Scientist: The target is Protein PHLOEM PROTEIN 2-LIKE A9-like, from Populus, though this may be only one domain of it. The binder is a 74-residue minibinder.
Target sequence: MSTSSEKSSKGAPEGSQPPPPKGAGSGSPDVRNARKEKPGEPKKDEKGSSEGTGGRRVFKPKELKICWQEENQFWSIPKEDGRPVELLEVCWLDVSGEMPVTKGKAYEVSFMLSMNTKDSFGWEVPVTVMARIGKKGKYERKEIDLSKLSEEVKEFPPDKCRIEFKSDENTKNDEETLYFGLYEVWTNKWKGGLRIHGAIVQEIPAGINDPPPN
Starting design: PPRRRRRDRERAAELIQEFMDAARQVMNAEIEGDEEGVEEALERLVALGEELEEIDPAYRPYSDIIESRAERFR
How does the starting design sit?

Colleague: Every structure and binding effect here is computed, not measured. In the model, helices 1 and 3 do most of the work. On helix 1, the binder's Met27 lies among the target's Met130, Tyr183, Val185 and Trp186, while Arg24 hydrogen-bonds to the backbone of Val185 and packs on Trp186. On helix 3, Ile65 packs on the target's Trp68 and Trp92, and Arg69 forms a salt bridge with Asp94.

Scientist: Take M27K + E35K + R69Q. Met27 sits in that largely hydrophobic patch, Glu35 on helix 2 rests against the target's Lys136, and Arg69 pairs with Asp94. What happens?

Colleague: The mutant is predicted to bind far worse, so the starting design remains the running best. None of the three new side chains has a reliable modelled position. Lysine probably suits Met27's greasy surroundings poorly, but the three substitutions can't be separated.

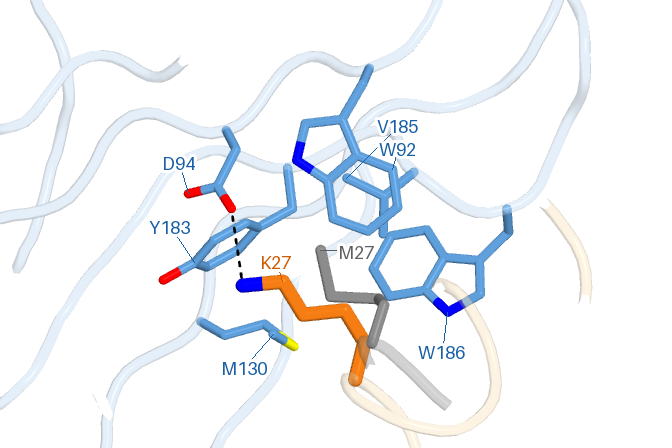
Close-up of M27K, with the old side chain gray, the new one orange and the target's Trp92, Asp94, Met130, Tyr183, Val185 and Trp186 blue. Throughout, dashed lines are the polar contacts of just the one model drawn; the discussion ignores those that don't recur across predictions.

Scientist: And D21E + E35V? Asp21, on helix 1, has no lasting contact with the target, while Glu35 lies against Lys136.

Colleague: Together they are predicted to be neutral, and the running best stays put. Glu21 still touches nothing steadily, and Val35 loses Lys136. The binder's Pro61 also stops packing on the target's Trp68. The Glu35 contact is probably worth little here.

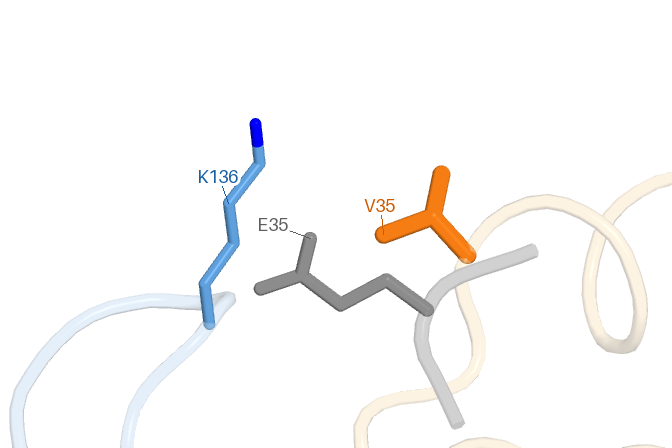
Close-up of E35V beside the target's Lys136.

Scientist: What if position 27 turns negative, in M27E + E35R? The old residues are the same Met27 in its patch and Glu35 by Lys136.

Colleague: Predicted affinity is much lower, and the starting design is kept. The model places neither new side chain with confidence. A charge at 27 again seems a poor match for hydrophobic and aromatic neighbors, though E35R, which brings a positive charge toward a lysine, may share the blame.

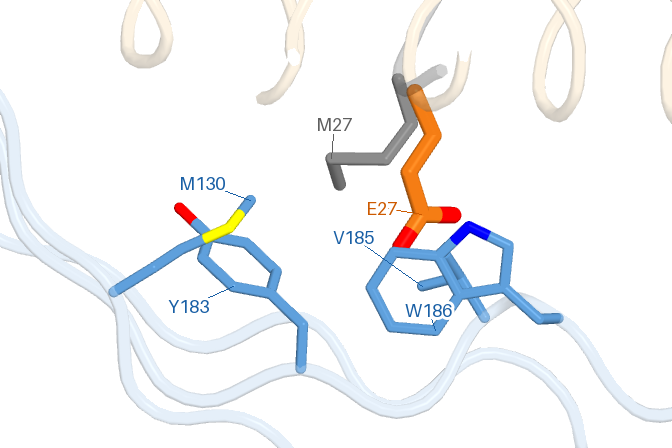
Close-up of M27E, laid onto the earlier design's pose, with the target's Met130, Tyr183, Val185 and Trp186.

Scientist: On helix 3, consider E67M + R72L. Glu67 only grazes the target's Arg35, and Arg72 hydrogen-bonds to Tyr183.

Colleague: This mutant is predicted to bind worse, so it is dropped. The binder shifts: Met67 packs on the target's Val31, Leu72 packs on Tyr179, and the backbone at 72 hydrogen-bonds to Arg132. Pro61 gains a backbone hydrogen bond to Trp68. Those gains don't compensate in the prediction, perhaps because E67M removes a negative charge near Arg35.

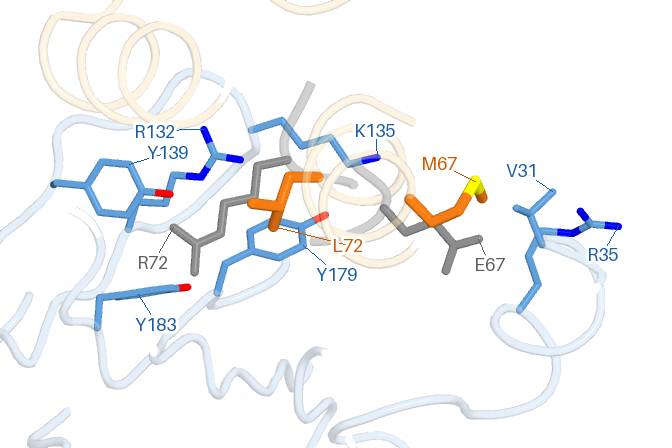
Close-up of R72L and E67M, with the target's Val31, Arg35, Arg132, Lys135, Tyr139, Tyr179 and Tyr183.

Scientist: Then M20I + N28F + E30W, all on helix 1. Met20 packs on the target's Gln17 and Trp92, Asn28 hydrogen-bonds to Trp186, and Glu30 hydrogen-bonds to Tyr139.

Colleague: The trio is predicted to be severely damaging, and the running best is unchanged. The model can't settle where the new side chains go. Phenylalanine can't replace asparagine's side-chain hydrogen bond, which may be part of the cost.

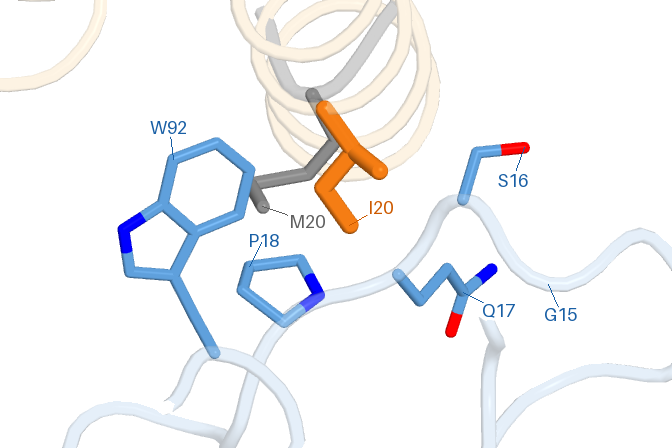
Close-up of M20I, laid onto the earlier design's pose, with the target's Gly15, Ser16, Gln17, Pro18 and Trp92.

Scientist: I31L + Y59L + F73Y looks gentler. Ile31 packs on the target's Met130, Tyr139 and Arg141; Tyr59 is just within reach of Pro21, and Phe73 of Arg132 and Lys135.

Colleague: Even so, predicted binding is much weaker, and the starting design holds. Leu31 keeps its old contacts and adds Trp186, Leu59 loses its slight touch, and Tyr73 stays much as Phe73 was. The binder does shift, but these contacts don't explain so large a loss.

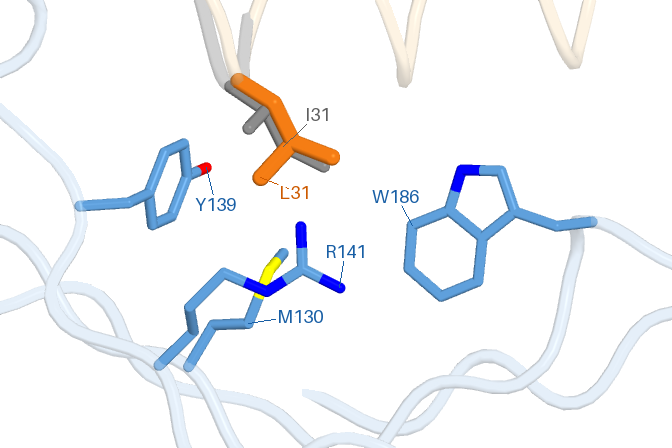
Close-up of I31L, with the target's Met130, Tyr139, Arg141 and Trp186.

Scientist: How about R24I + E35Q + D64I + I65G? Arg24 holds the Val185 backbone and packs on Trp186, Glu35 touches Lys136, Asp64 hydrogen-bonds to the backbone of Trp68, and Ile65 packs on Trp68 and Trp92.

Colleague: That is predicted to be badly damaging, so nothing is carried forward. The new side chains have no dependable placement. Isoleucine at 24 and 64 can't make the side-chain hydrogen bonds it replaces, a likely contributor among four changes.

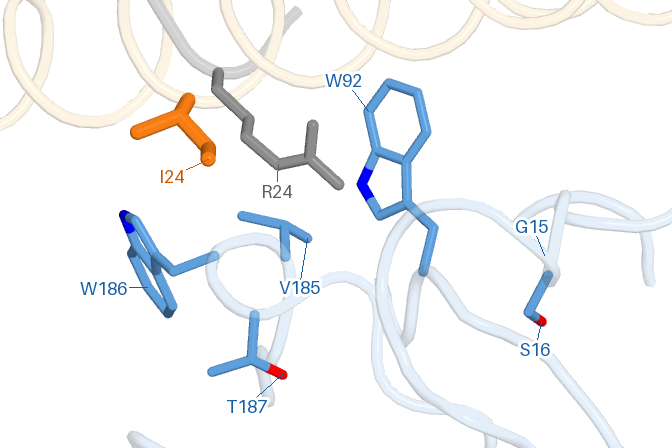
Close-up of R24I, with the target's Gly15, Ser16, Trp92, Val185, Trp186 and Thr187.

Scientist: Now D21R + S63E + R72A. Asp21 and Ser63 have no steady target contact; Arg72 hydrogen-bonds to Tyr183.

Colleague: The combination is predicted to be advantageous. It becomes the running best, with all three substitutions carried forward. Arg21 and Glu63 still touch nothing steadily, while the backbone of Ala72 hydrogen-bonds to the target's Arg132. Elsewhere, Arg69 gains packing on Trp92 and Arg24 loses its bond to the Val185 backbone. The contacts don't show which change helps.

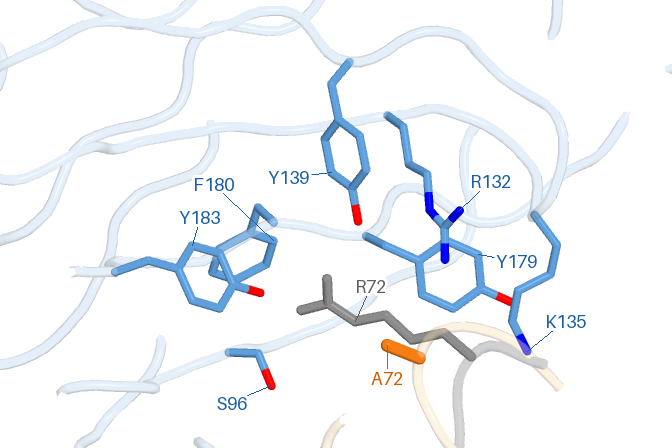
Close-up of R72A, with the target's Ser96, Arg132, Lys135, Tyr139, Tyr179, Phe180 and Tyr183.

Scientist: On that background, try Q17F + R24D + Y59F. Gln17 brushes the target's Ser16, Arg24 packs on Val185 and Trp186 and hydrogen-bonds to Asn188, and Tyr59 packs on Pro20.

Colleague: The mutant is predicted to bind far worse, leaving the running best as it was. No new side chain is placed reliably. R24D swaps a long positive side chain for a short negative one, which probably can't recover the same contacts.

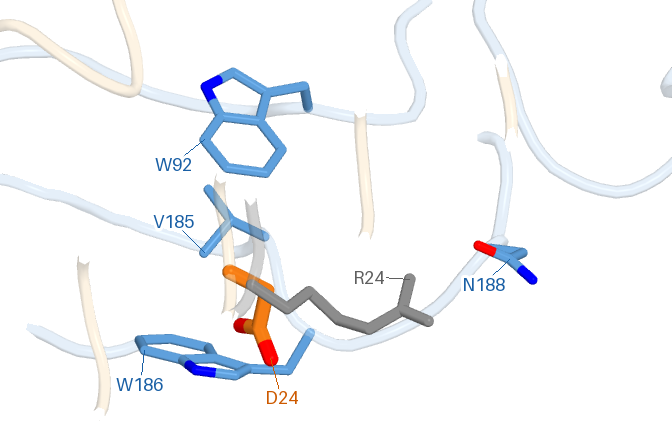
Close-up of R24D, laid onto the earlier design's pose, with the target's Trp92, Val185, Trp186 and Asn188.

Scientist: What about G33Q + D64E + S68R + E71D? Gly33, in a loop, touches nothing steadily. Asp64 packs on Trp68 and bonds to its backbone, but lies near the target's like-charged Glu71. Ser68 hydrogen-bonds to Asp94. The binder's own Glu71 has a salt bridge with Lys65 and a backbone hydrogen bond to Lys135.

Colleague: Predicted affinity is higher, so all four join the running best. Gln33 hydrogen-bonds to the Lys136 backbone and packs on Lys138. Glu64 keeps its Trp68 contacts and adds Cys67. Arg68 forms a salt bridge with Asp94, hydrogen-bonds to Ser96 and to the backbones of Lys65 and Asp94, and packs on Lys65 and Cys67. Asp71 keeps only the backbone bond. Met20 gains Gln17, while Arg69 loses Trp92. Arginine's positive charge near Asp94 may help, but the credit can't be divided.

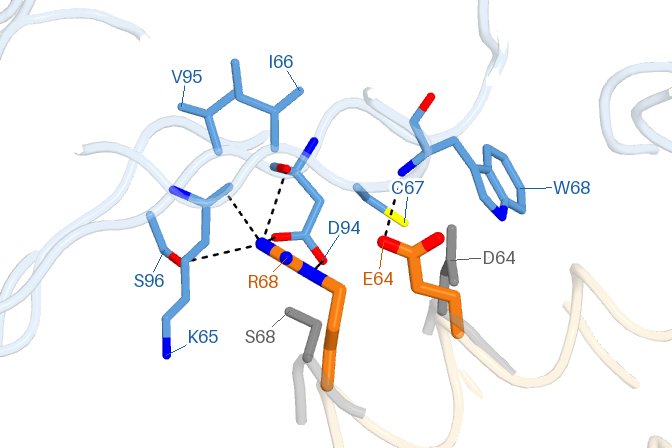
Close-up of S68R and D64E, with the target's Lys65, Ile66, Cys67, Trp68, Asp94, Val95 and Ser96.

Scientist: Does Q17E + E35I + E64F add anything? Gln17 barely reaches the target's Glu14 and Gly15, Glu35 now has a salt bridge with Lys136, and Glu64 packs on Cys67 and Trp68 and bonds to the Trp68 backbone.

Colleague: No, it is predicted to bind worse and is set aside. Glu17 only skims the target's Gln17, and Ile35 and Phe64 have no steady contact. Pro61 and Tyr62 gain packing on Trp68, but Pro61 loses its backbone hydrogen bond there. Losing the polar links at 35 and 64 is a plausible cause.

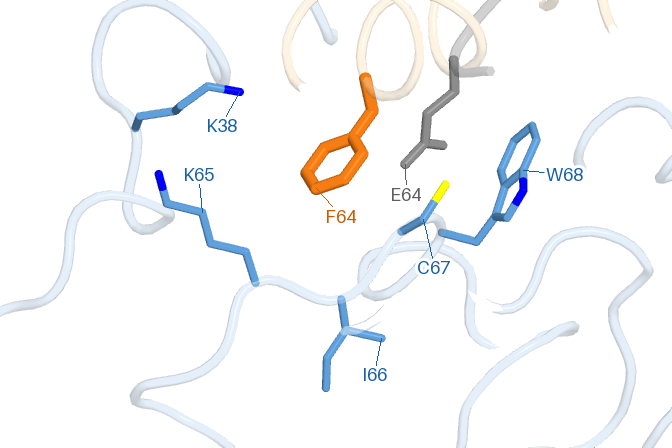
Close-up of E64F, with the target's Lys38, Lys65, Ile66, Cys67 and Trp68.

Scientist: And Q17P + Q25N + D56S? Gln17 has only that faint touch on Glu14 and Gly15; Gln25 and Asp56 have no steady contact.

Colleague: Those are predicted to be tolerated, with no real change, so the running best stands. None of the new residues makes a steady contact, and Tyr59 loses its packing on Pro20. There was probably little at these positions to lose.

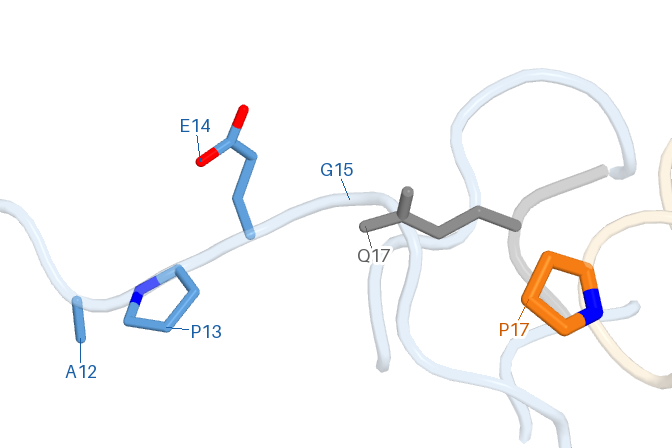
Close-up of Q17P, with the target's Ala12, Pro13, Glu14 and Gly15.

Scientist: Consider R4K + E30I. Arg4 is in a loop away from the target, and Glu30 now only skims Arg132 and Tyr139.

Colleague: Predicted binding is stronger, and both substitutions enter the running best. Lys4 remains free of the target, and Ile30 makes the same faint touches as Glu30. The binder shifts, and Tyr62 loses a hydrogen bond to the Pro18 backbone. The listed contacts don't account for the gain.

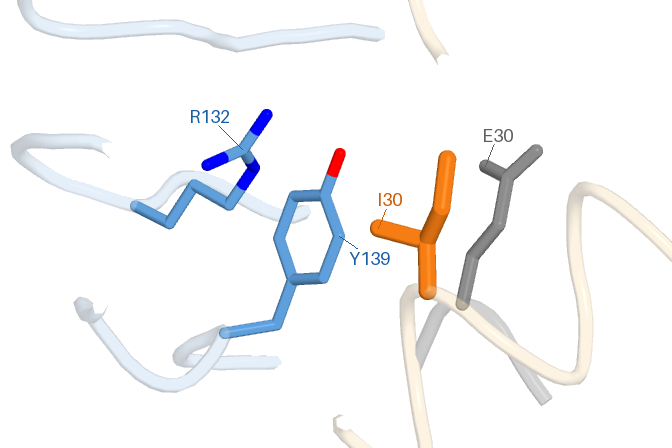
Close-up of E30I, with the target's Arg132 and Tyr139.

Scientist: How does R24N + A58L + Y59N + Y62S fare? Arg24 packs on Trp92 and Trp186 and hydrogen-bonds to Asn188 and the Val185 backbone. Ala58 grazes Trp68 and Glu71, Tyr59 packs on Trp68, and Tyr62 packs on Cys67, Trp68 and Trp92.

Colleague: It is predicted to be highly damaging, so the running best is retained. The model gives no trustworthy position for any of the four. Replacing two tyrosines with small polar residues probably sacrifices aromatic packing on the tryptophans.

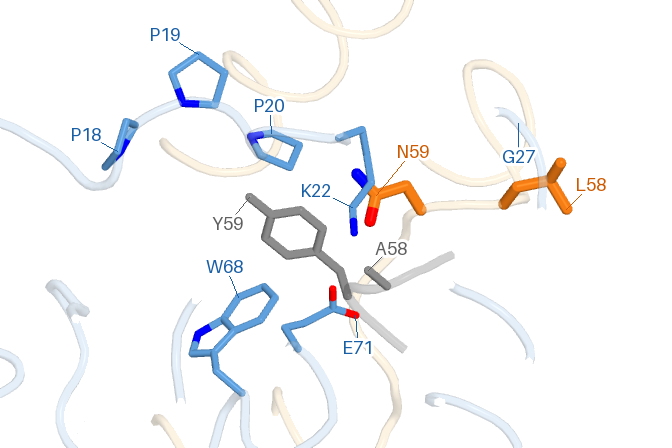
Close-up of A58L and Y59N, laid onto the earlier design's pose, with the target's Pro18, Pro19, Pro20, Lys22, Gly27, Trp68 and Glu71.

Scientist: And I16T + Q33R + E64I + R74F? Ile16 packs on Pro20, Gln33 bonds to the Lys136 backbone and packs on Lys138, Glu64 no longer has a steady contact, and Arg74 barely meets Lys135.

Colleague: Predicted affinity is far lower, and the running best survives. Again, the new side chains can't be placed with confidence. Q33R puts a positive charge near lysines, one possible cause among four.

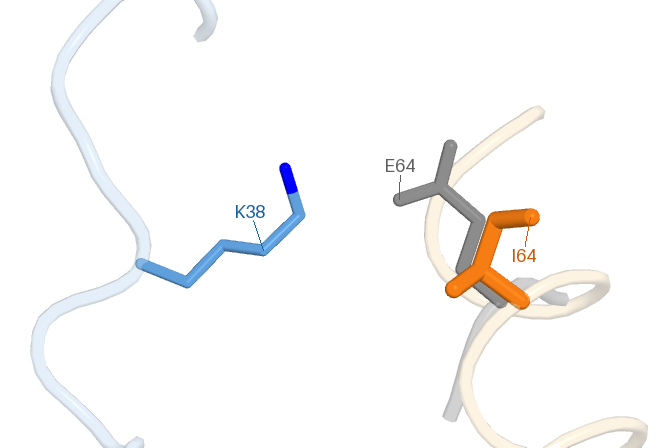
Close-up of E64I, laid onto the earlier design's pose, with the target's Lys38.

Scientist: So which design is best overall?

Colleague: The one completed by R4K + E30I, on top of D21R + S63E + R72A and G33Q + D64E + S68R + E71D. It is predicted to bind far better than the starting design.
Final design: PPRKRRRDRERAAELIQEFMRAARQVMNAIIEQDEEGVEEALERLVALGEELEEIDPAYRPYEEIIERRADAFR

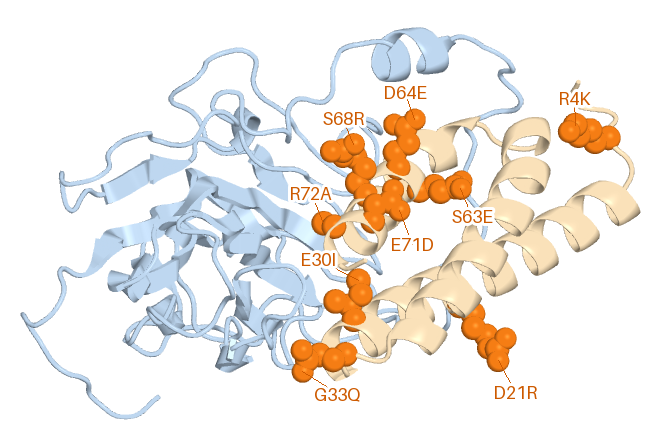
The whole final complex, with the target pale blue, the binder pale orange and the side chains that differ from the start as orange spheres.

Scientist: What does this target want from a binder?

Colleague: The predictions favor a hydrophobic, uncharged residue at 27, facing Trp92, Tyr183 and Val185; both charged replacements sit in strongly damaging mutants. They favor arginine at 24, which combines packing on tryptophans with hydrogen bonds, since isoleucine, aspartate and asparagine all appear in failed groups. Arg69 is worth keeping for Asp94, and Tyr59 and Tyr62 for the aromatic surface around Trp68.

Near Lys136 and Lys138, a neutral polar residue such as Gln33 looks suitable, while added positive charge is a risk. Contact at 35 seems dispensable, as E35V came through in a neutral pair. At 72, alanine appears in a better mutant and leucine in a worse one, so small is the safer choice. Arg68 arrived with a gain, but in the final model it lies near like-charged Lys65, so its value is uncertain.

Most substitutions came in groups, so these are leanings rather than rules, and whether any of these designs really binds is unknown.